Nanobody variants against an Alistipes protein

The target is the alkyl hydroperoxide reductase subunit C/thiol specific antioxidant domain-containing protein from Alistipes.

Target sequence: MRARKELQRLSQIEICIPADLEVYCEGRSVDTLTDGHIGAIKQIIYYDSTGCSSCQINRLAMTESLFMQDSTGRFTPILLFAPGKDQYGNVVKSLKEQAFPFPVFIDKTNAFVRNNDPILADTRFQSFLLDRNNRIVLIGNPLNGDAMWNLFESTLENMLAHDGEYVLENRRP

Starting nanobody, numbered sequentially along the chain: QLQLVESGGGLVQAGGSMRLSCAASRNIVLLSVGWHRQAPGKQRELVAKIYYGKTHYADSVKGRFTISRDNTKNTVYLQMNSLKVEDTAVYYCAATDGFTGEDYWGQGTQVTVSS

Here is the predicted structure of the unmutated complex.
Amino acid sequence: MRARKELQRLSQIEICIPADLEVYCEGRSVDTLTDGHIGAIKQIIYYDSTGCSSCQINRLAMTESLFMQDSTGRFTPILLFAPGKDQYGNVVKSLKEQAFPFPVFIDKTNAFVRNNDPILADTRFQSFLLDRNNRIVLIGNPLNGDAMWNLFESTLENMLAHDGEYVLENRRP
Amino acid sequence: QLQLVESGGGLVQAGGSMRLSCAASRNIVLLSVGWHRQAPGKQRELVAKIYYGKTHYADSVKGRFTISRDNTKNTVYLQMNSLKVEDTAVYYCAATDGFTGEDYWGQGTQVTVSS
């Protein structure tokens, strides 16, 4: 079955998070992250250049629940925008005006898509939960309905209890 | 490597105020950063921490101490008001490494509250 083979291939992919991302927090630009202070567990939500970046920025309040899941720094939501050339200025202006209290990452050069497996250019595979080795544990946007959110929460709770790895509870040695 | 440097400690009269600063060598936007203190003969204890603007305080300092941060200066502050003699300690800034769960520690700054 093609879906099973594709899922197996996806489980072997290691996601590269670009080093030269612009970061905005509380309406201000901050230094680029260069030393890996990103937590062991990451939820990426990638907003590529084909979407309406301004529309997505205007809905940032919906993402605040992700930032409430962990107070230790072990889990990092990565809201990663790649605005089209013509949208960049408006995105930055909107981030400054809203003073959104959490970090938002901007990929000006499309480095995320260029530096990773081509499947990440497919919008269906642009939101995922990563383990400590940057491998995909869960595909999907946790903000897309209660079922996906509940799956995300239980998966994250498992990973926080297992040093950033997902461990099946009913597996017996 | 993350470096943390505390400043602002010293001698203050009971009832007075003091502000501690913790300057980080790199941005702290993704880090859980806190202040701990160690009084003579006692174990080091958490005083306050901040993560994404969320704050937590030890019961002994609630209402008197305020933690805040400025991500553009890579600096965390501890505003200490209504100081008591029992607040006398070496105050340490610490940040939690989100990957390993281990803390980076500053060298500490002495706060002495006299009656």
């Amino acid at each position: 079955m093609r879906a099973r083979k594709e899922l197996q291939r996806l489980s072997q992919i290691e996601i590269c998070i670009p080093a030269d991302l612009e970061v905005y927090c509380e309406g201000r630009s901050v230094d680029t992250l260069t030393d890996g202070h990103i937590g062991a567990i990451k939820q990426i939500i990638y907003y590529d250049s084909t979407g309406c970046s301004s529309c997505q920025i205007n809905r940032l309040a919906m993402t605040e629940s992700l930032f409430m899941q962990d107070s230790t720094g072990r889990f990092t939501p990565i809201l990663l925008f790649a605005p089209g050339k013509d949208q960049y200025g408006n995105v930055v202006k909107s981030l400054k005006e809203q003073a959104f209290p959490f970090p938002v990452f901007i990929d000006k050069t499309n480095a995320f898509v260029r530096n990773n497996d081509p499947i990440l250019a497919d919008t269906r595979f642009q939101s995922f939960l990563l383990d400590r080795n940057n491998r995909i544990v869960l595909i999907g946007n946790p903000l897309n309905g209660d079922a996906m959110w509940n799956l995300f929460e239980s998966t994250l709770e498992n990973m926080l209890a297992h040093d950033g790895e997902y461990v099946l509870e009913n597996r017996r040695p | 490597q993350l470096q943390l440097v505390e400043s602002g400690g010293g001698l203050v009269q009971a009832g007075g105020s003091m502000r501690l600063s913790c300057a980080a060598s790199r941005n702290i936007v993704l880090l859980s950063v806190g202040w701990h203190r160690q009084a003579p003969g006692k174990q080091r204890e958490l005083v306050a921490k901040i993560y994404y603007g969320k704050t937590h305080y030890a019961d002994s300092v609630k209402g008197r101490f305020t933690i805040s941060r400025d991500n553009t200066k890579n600096t965390v502050y501890l505003q200490m008001n209504s100081l008591k003699v029992e607040d006398t300690a070496v105050y340490y800034c610490a940040a939690t490494d989100g990957f390993t769960g281990e803390d980076y520690w500053g060298q500490g700054t002495q706060v002495t509250v006299s009656s």

Every structure and binding outcome here comes from prediction rather than experiment.

The first candidate is Y52→H, and its predicted effect on affinity is severely detrimental. In the binder's CDR2, Y52 lies against the target's F67, F102 and P103; with histidine, the nanobody cannot be placed reliably. A smaller, more polar ring probably suits this hydrophobic patch poorly.

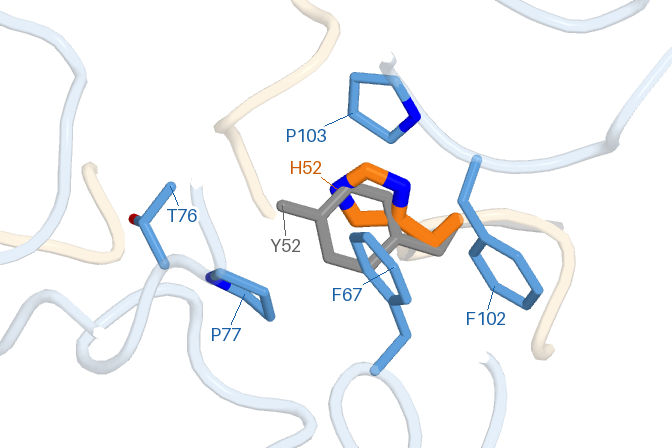
Y52→H laid onto the earlier pose, with the old side chain gray, the new one orange and target residues, including F67, F102 and P103, blue. Dashes in these pictures mark polar contacts in a single prediction; only those that persist from model to model count as bonds in the text.

With G98→E, modelled engagement of the target wanes sharply. This CDR3 glycine makes a backbone-to-backbone hydrogen bond with target A40, and the variant finds no convincing binding mode. So close an approach may leave no room for glutamate.

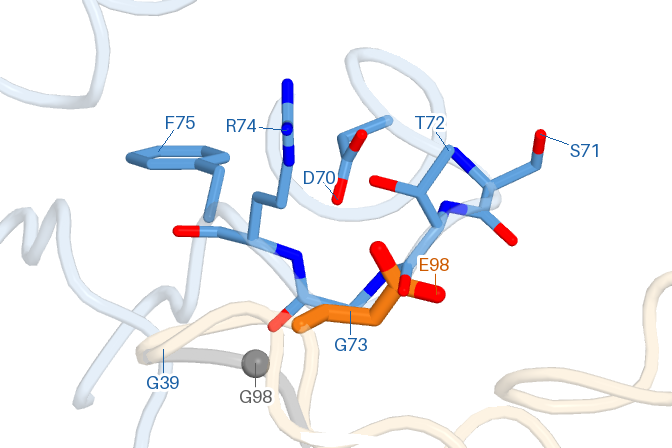
G98→E laid onto the earlier pose, near target G39, G73 and R74.

N27→M + Y52→W + F99→V is predicted to be strongly affinity-reducing. Binder N27 only grazes the target, but Y52 covers the hydrophobic patch and F99 rests on target A40 and R132. No dependable complex emerges, and the blame cannot be apportioned.

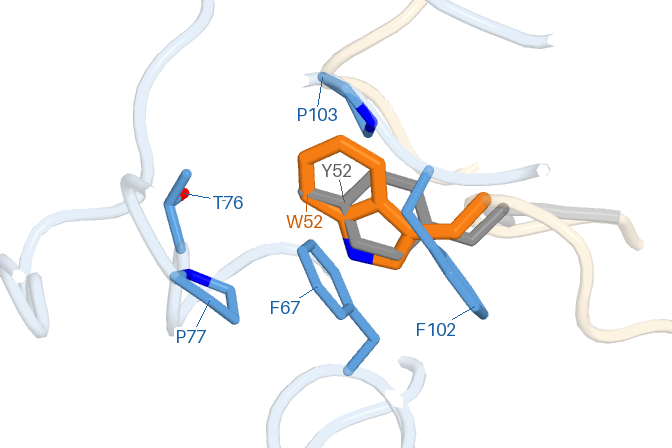
Y52→W beside target F67, F102 and P103.

V29→I pushes predicted binding upward. This CDR1 side chain keeps target C25 and trades P103 for V30. Binder R69 gains a salt bridge and N71 a hydrogen bond with target E26, and G98 adds a backbone bond to target G36, although binder L30 leaves target F105. The benefit may come from this wider resettling. I29 joins the running best.

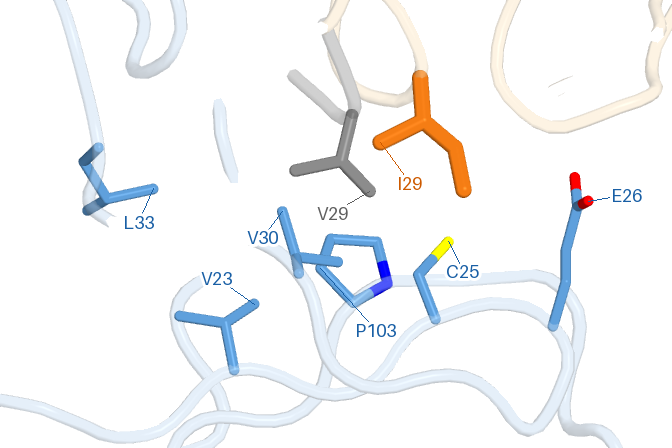
V29→I among target C25, E26, V30 and P103.

For S32→G, the model returns impaired binding. The CDR1 serine bonds to the backbone of target S71 and touches target T72, whereas glycine holds nothing steadily. Binder K49 picks up a bond to S71, apparently too little compensation.

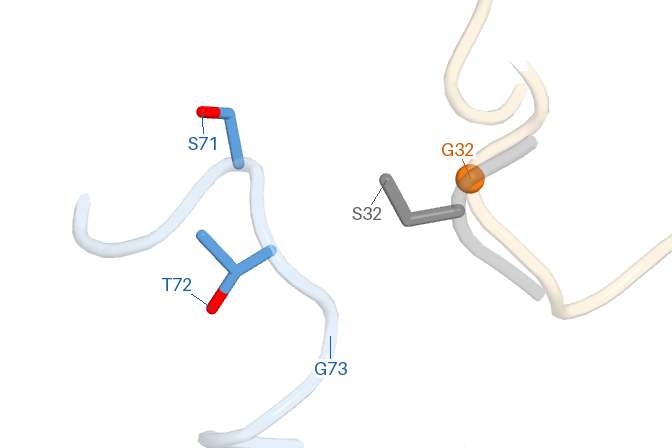
S32→G facing target S71, T72 and G73.

The expected effect of L31→F + Y52→R + G98→R on affinity is very damaging. The original residues meet target H37, the hydrophobic patch and the G36 and A40 backbone, respectively. The variant has no trustworthy placement; either arginine could plausibly be responsible, but neither is tested alone.

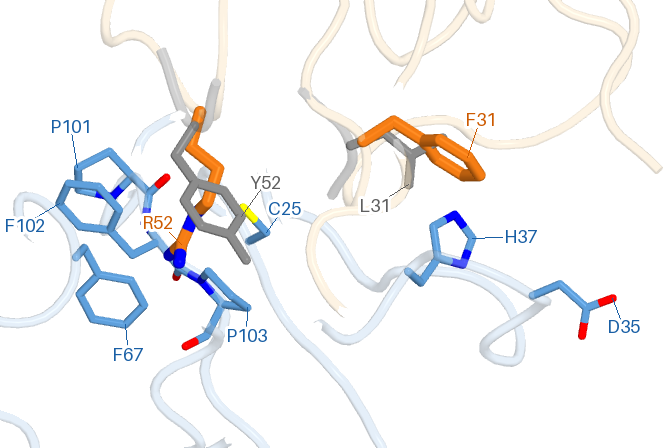
Y52→R and L31→F laid onto the earlier pose, near target H37, F67 and F102.

Under Y52→W + T96→H + F99→W, computed engagement falls steeply. Binder T96 only brushes target G36 and T72, while both aromatics are already well packed. Enlarging all three may crowd the interface, though the resulting complex is too uncertain to show it.

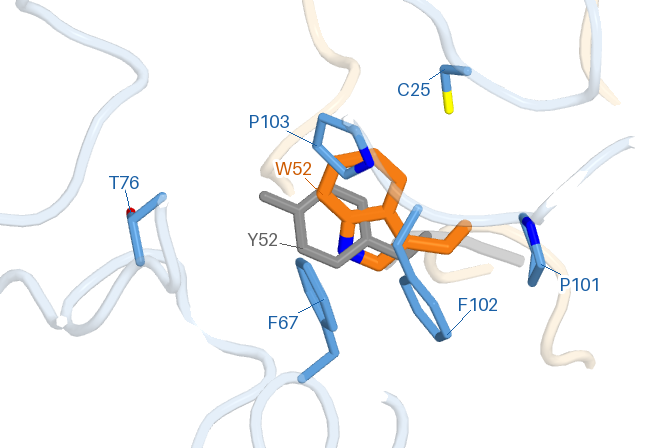
Y52→W with target F67, T76, F102 and P103.

T100→K is classed in the prediction as strongly affinity-reducing. Binder T100 has no persistent target contact, yet with lysine the nanobody no longer docks convincingly. The contacts do not explain this.

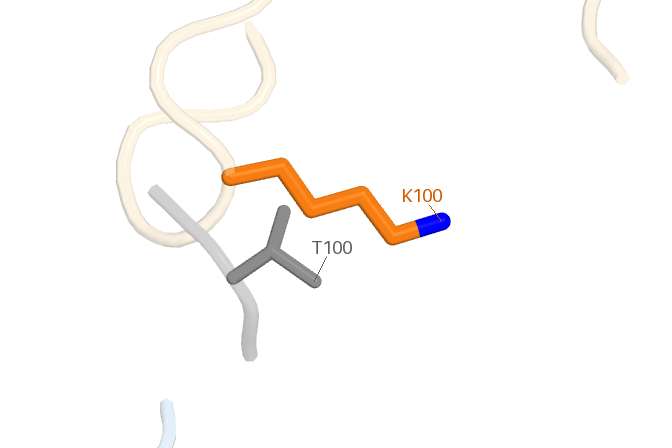
T100→K, with no target residue close enough to draw.

S32→L moves expected binding upward. Leucine gives up serine's hydrogen bond and lies across target T72 and G73, while binder K49 takes over bonding to the S71 backbone. Binder K54 and G98 gain bonds to target D70 and R74, respectively. The salt bridge to target E26 goes, as does binder Y51's contact with S71, and F99's backbone bond shifts from target R132 to R74. Since glycine also recruits K49 and fares worse, leucine's packing is the likelier advantage. The running best now carries I29 and L32.

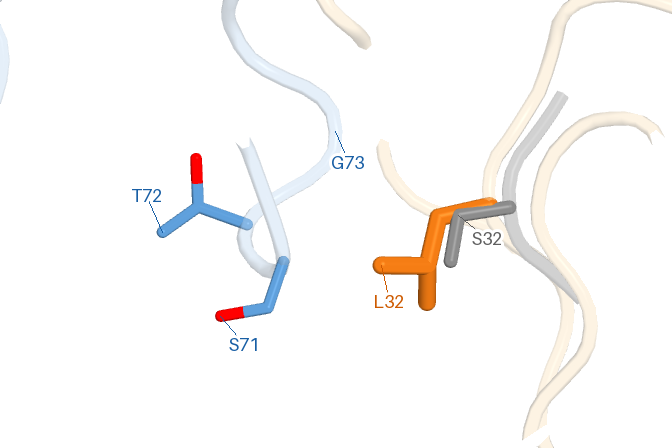
S32→L beside target S71, T72 and G73.

For L31→N, the model gives essentially unaltered binding. Leucine leans on target H37, while asparagine merely skims G36 and H37. Binder R26 now engages H37, perhaps compensating, and I29 trades target C25 for L33. The running best keeps L31.

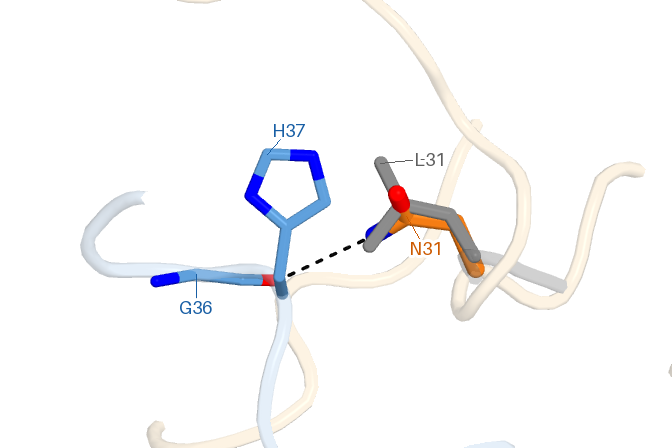
L31→N next to target G36 and H37.

D97→Q + F99→Q + G101→Q has a heavily detrimental effect on predicted affinity. Binder Q97 stays peripheral and Q101 settles against target R74. Q99 keeps target A40 and gains a backbone bond to I38, but loses R132 and the bond to R74. Binder L30, L32 and K49 also shed contacts, so the damage may extend beyond CDR3.

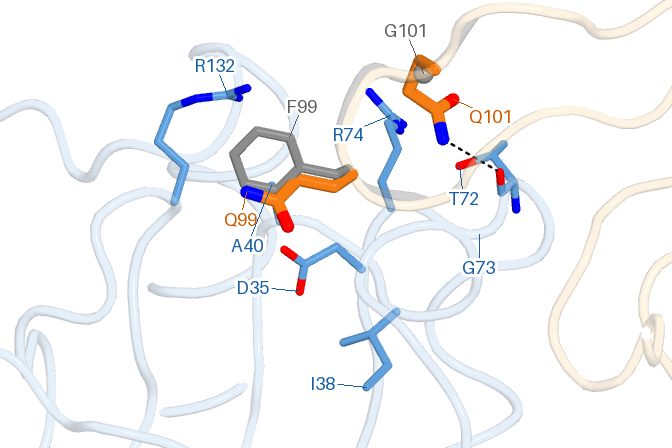
F99→Q and G101→Q near target I38, A40, R74 and R132.

With L32→H, modelled engagement wanes. Histidine retains target T72 and G73 and bonds to the S71 backbone, and the salt bridge to target E26 returns. However, binder Y51 loses its packing against target D70 and G73 and its bond to the F75 backbone. The local gain seems to come at a neighbour's expense.

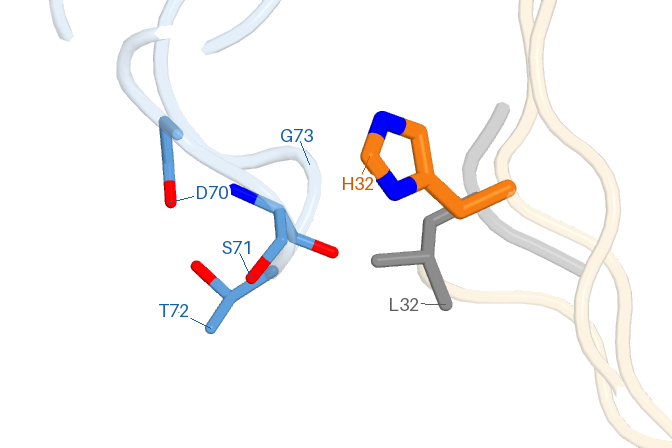
L32→H alongside target D70, S71, T72 and G73.

The prediction marks L32→D + G98→V + F99→Y as severely affinity-reducing. No credible complex remains to inspect. Aspartate puts charge where leucine covers target T72 and G73, valine adds bulk at the close approach to G36 and A40, and tyrosine adds a hydroxyl near R132; any could contribute.

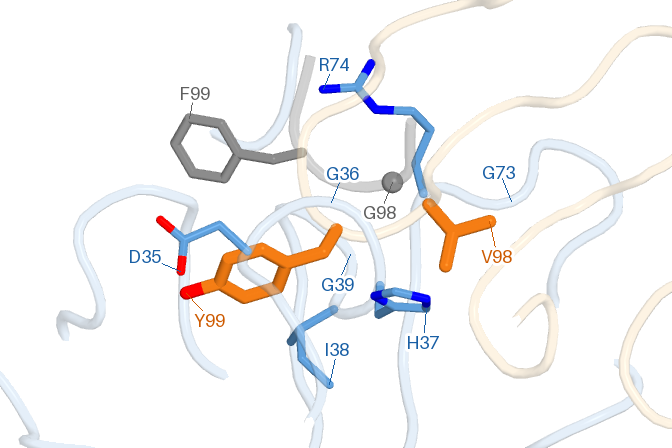
F99→Y and G98→V laid onto the earlier pose, near target G36, I38 and R74.

F99→L alone drives predicted binding far downward. Phenylalanine's packing against target A40 and R132 gives way to a glancing contact with I38, and binder residues 98 and 99 both lose their backbone bonds to target R74. Hydrophobicity alone appears insufficient; the ring probably helps seat the loop.

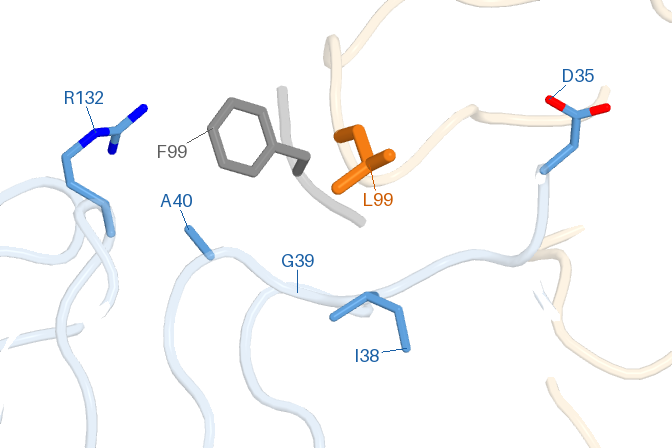
F99→L with target I38, A40 and R132.

For I29→V + L31→N + Y51→R, the model reports improved binding. In CDR2, R51 preserves tyrosine's contact with target G73 and bond to the F75 backbone, adding a salt bridge to D70 and a hydrogen bond to T76. Binder V29 still touches target C25 and V30, N31 bonds to the target G36 backbone, and R26 gains a bond to target T34. The bonds from binder K54 to target D70 and from G98 to target R74 disappear. Pairing arginine with an acidic residue is an attractive explanation, especially as L31→N alone is neutral, but no candidate isolates it. All three mutations enter the running best.

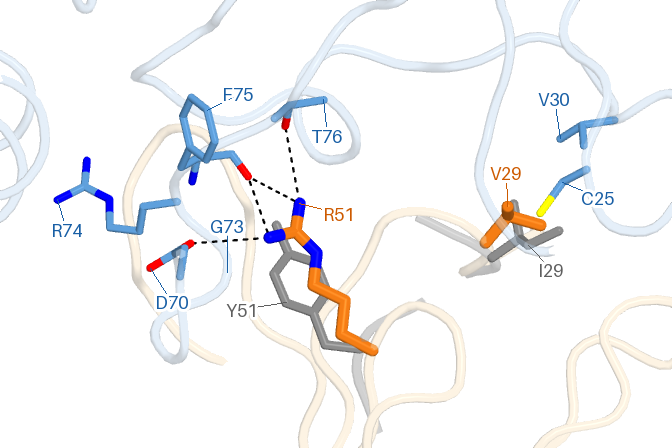
Y51→R and I29→V with target C25, V30, D70, F75 and T76.

From R26→K, no appreciable effect on affinity is expected. Lysine loses the hydrogen bond to target T34, and binder N31 loses its bond to target G36, suggesting that neither bond contributes much. R26 stays.

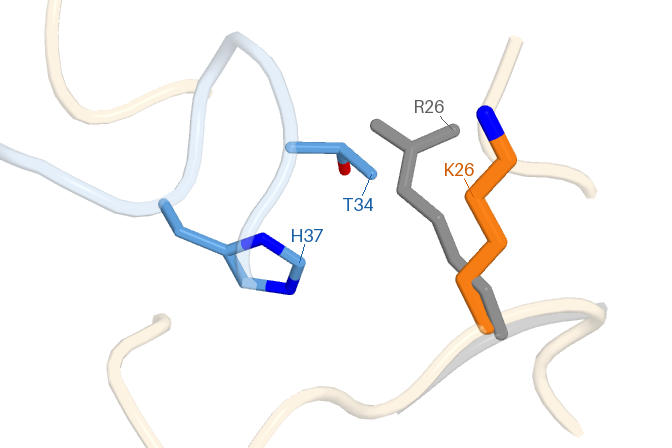
R26→K near target T34 and H37.

With K54→R, predicted engagement persists about unchanged. Both long, basic residues lie against target M68 and bond to its backbone, so they appear interchangeable. K54 stays.

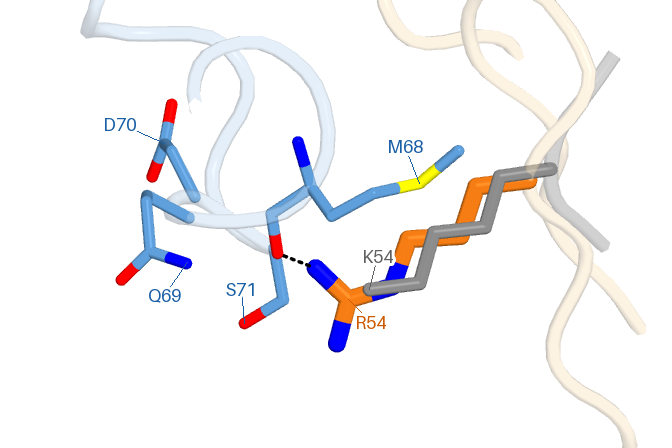
K54→R beside target M68, Q69 and D70.

The best design overall is the I29→V + L31→N + Y51→R candidate, predicted to bind far better than the start. With position 29 back at valine, its net mutations are L31→N + S32→L + Y51→R.

Final sequence: QLQLVESGGGLVQAGGSMRLSCAASRNIVLNLVGWHRQAPGKQRELVAKIRYGKTHYADSVKGRFTISRDNTKNTVYLQMNSLKVEDTAVYYCAATDGFTGEDYWGQGTQVTVSS

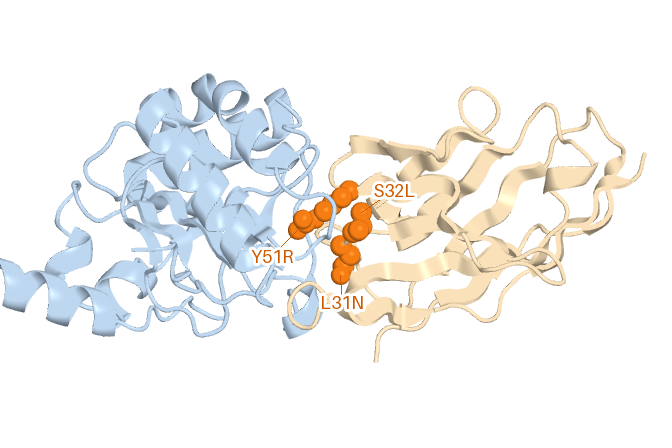
The whole final complex, target pale blue and binder pale orange, with side chains that differ from the start as orange spheres.

The predictions favor a binder that keeps Y52 on the target's F67, F102 and P103 patch, G98 close to the target backbone at G36 and A40, and F99 against target A40 and R132. Along the target's D70 to T76 stretch, they favor a nonpolar leucine at binder position 32 and, within the combination tested, an arginine at 51 that reaches D70 while retaining the bond to F75.

Other binder positions look more forgiving. Valine or isoleucine at 29 can cover target C25 and V30, although isoleucine does better in the starting background. Position 31 accepts leucine or asparagine, and 26 and 54 take lysine or arginine.

The predictions disfavor histidine at 52, glutamate at 98, leucine at 99, glycine or histidine at 32 and, for unexplained reasons, lysine at 100. Every candidate that replaces Y52, G98 or F99, alone or in combination, is predicted to bind far worse, so these are the residues to preserve first.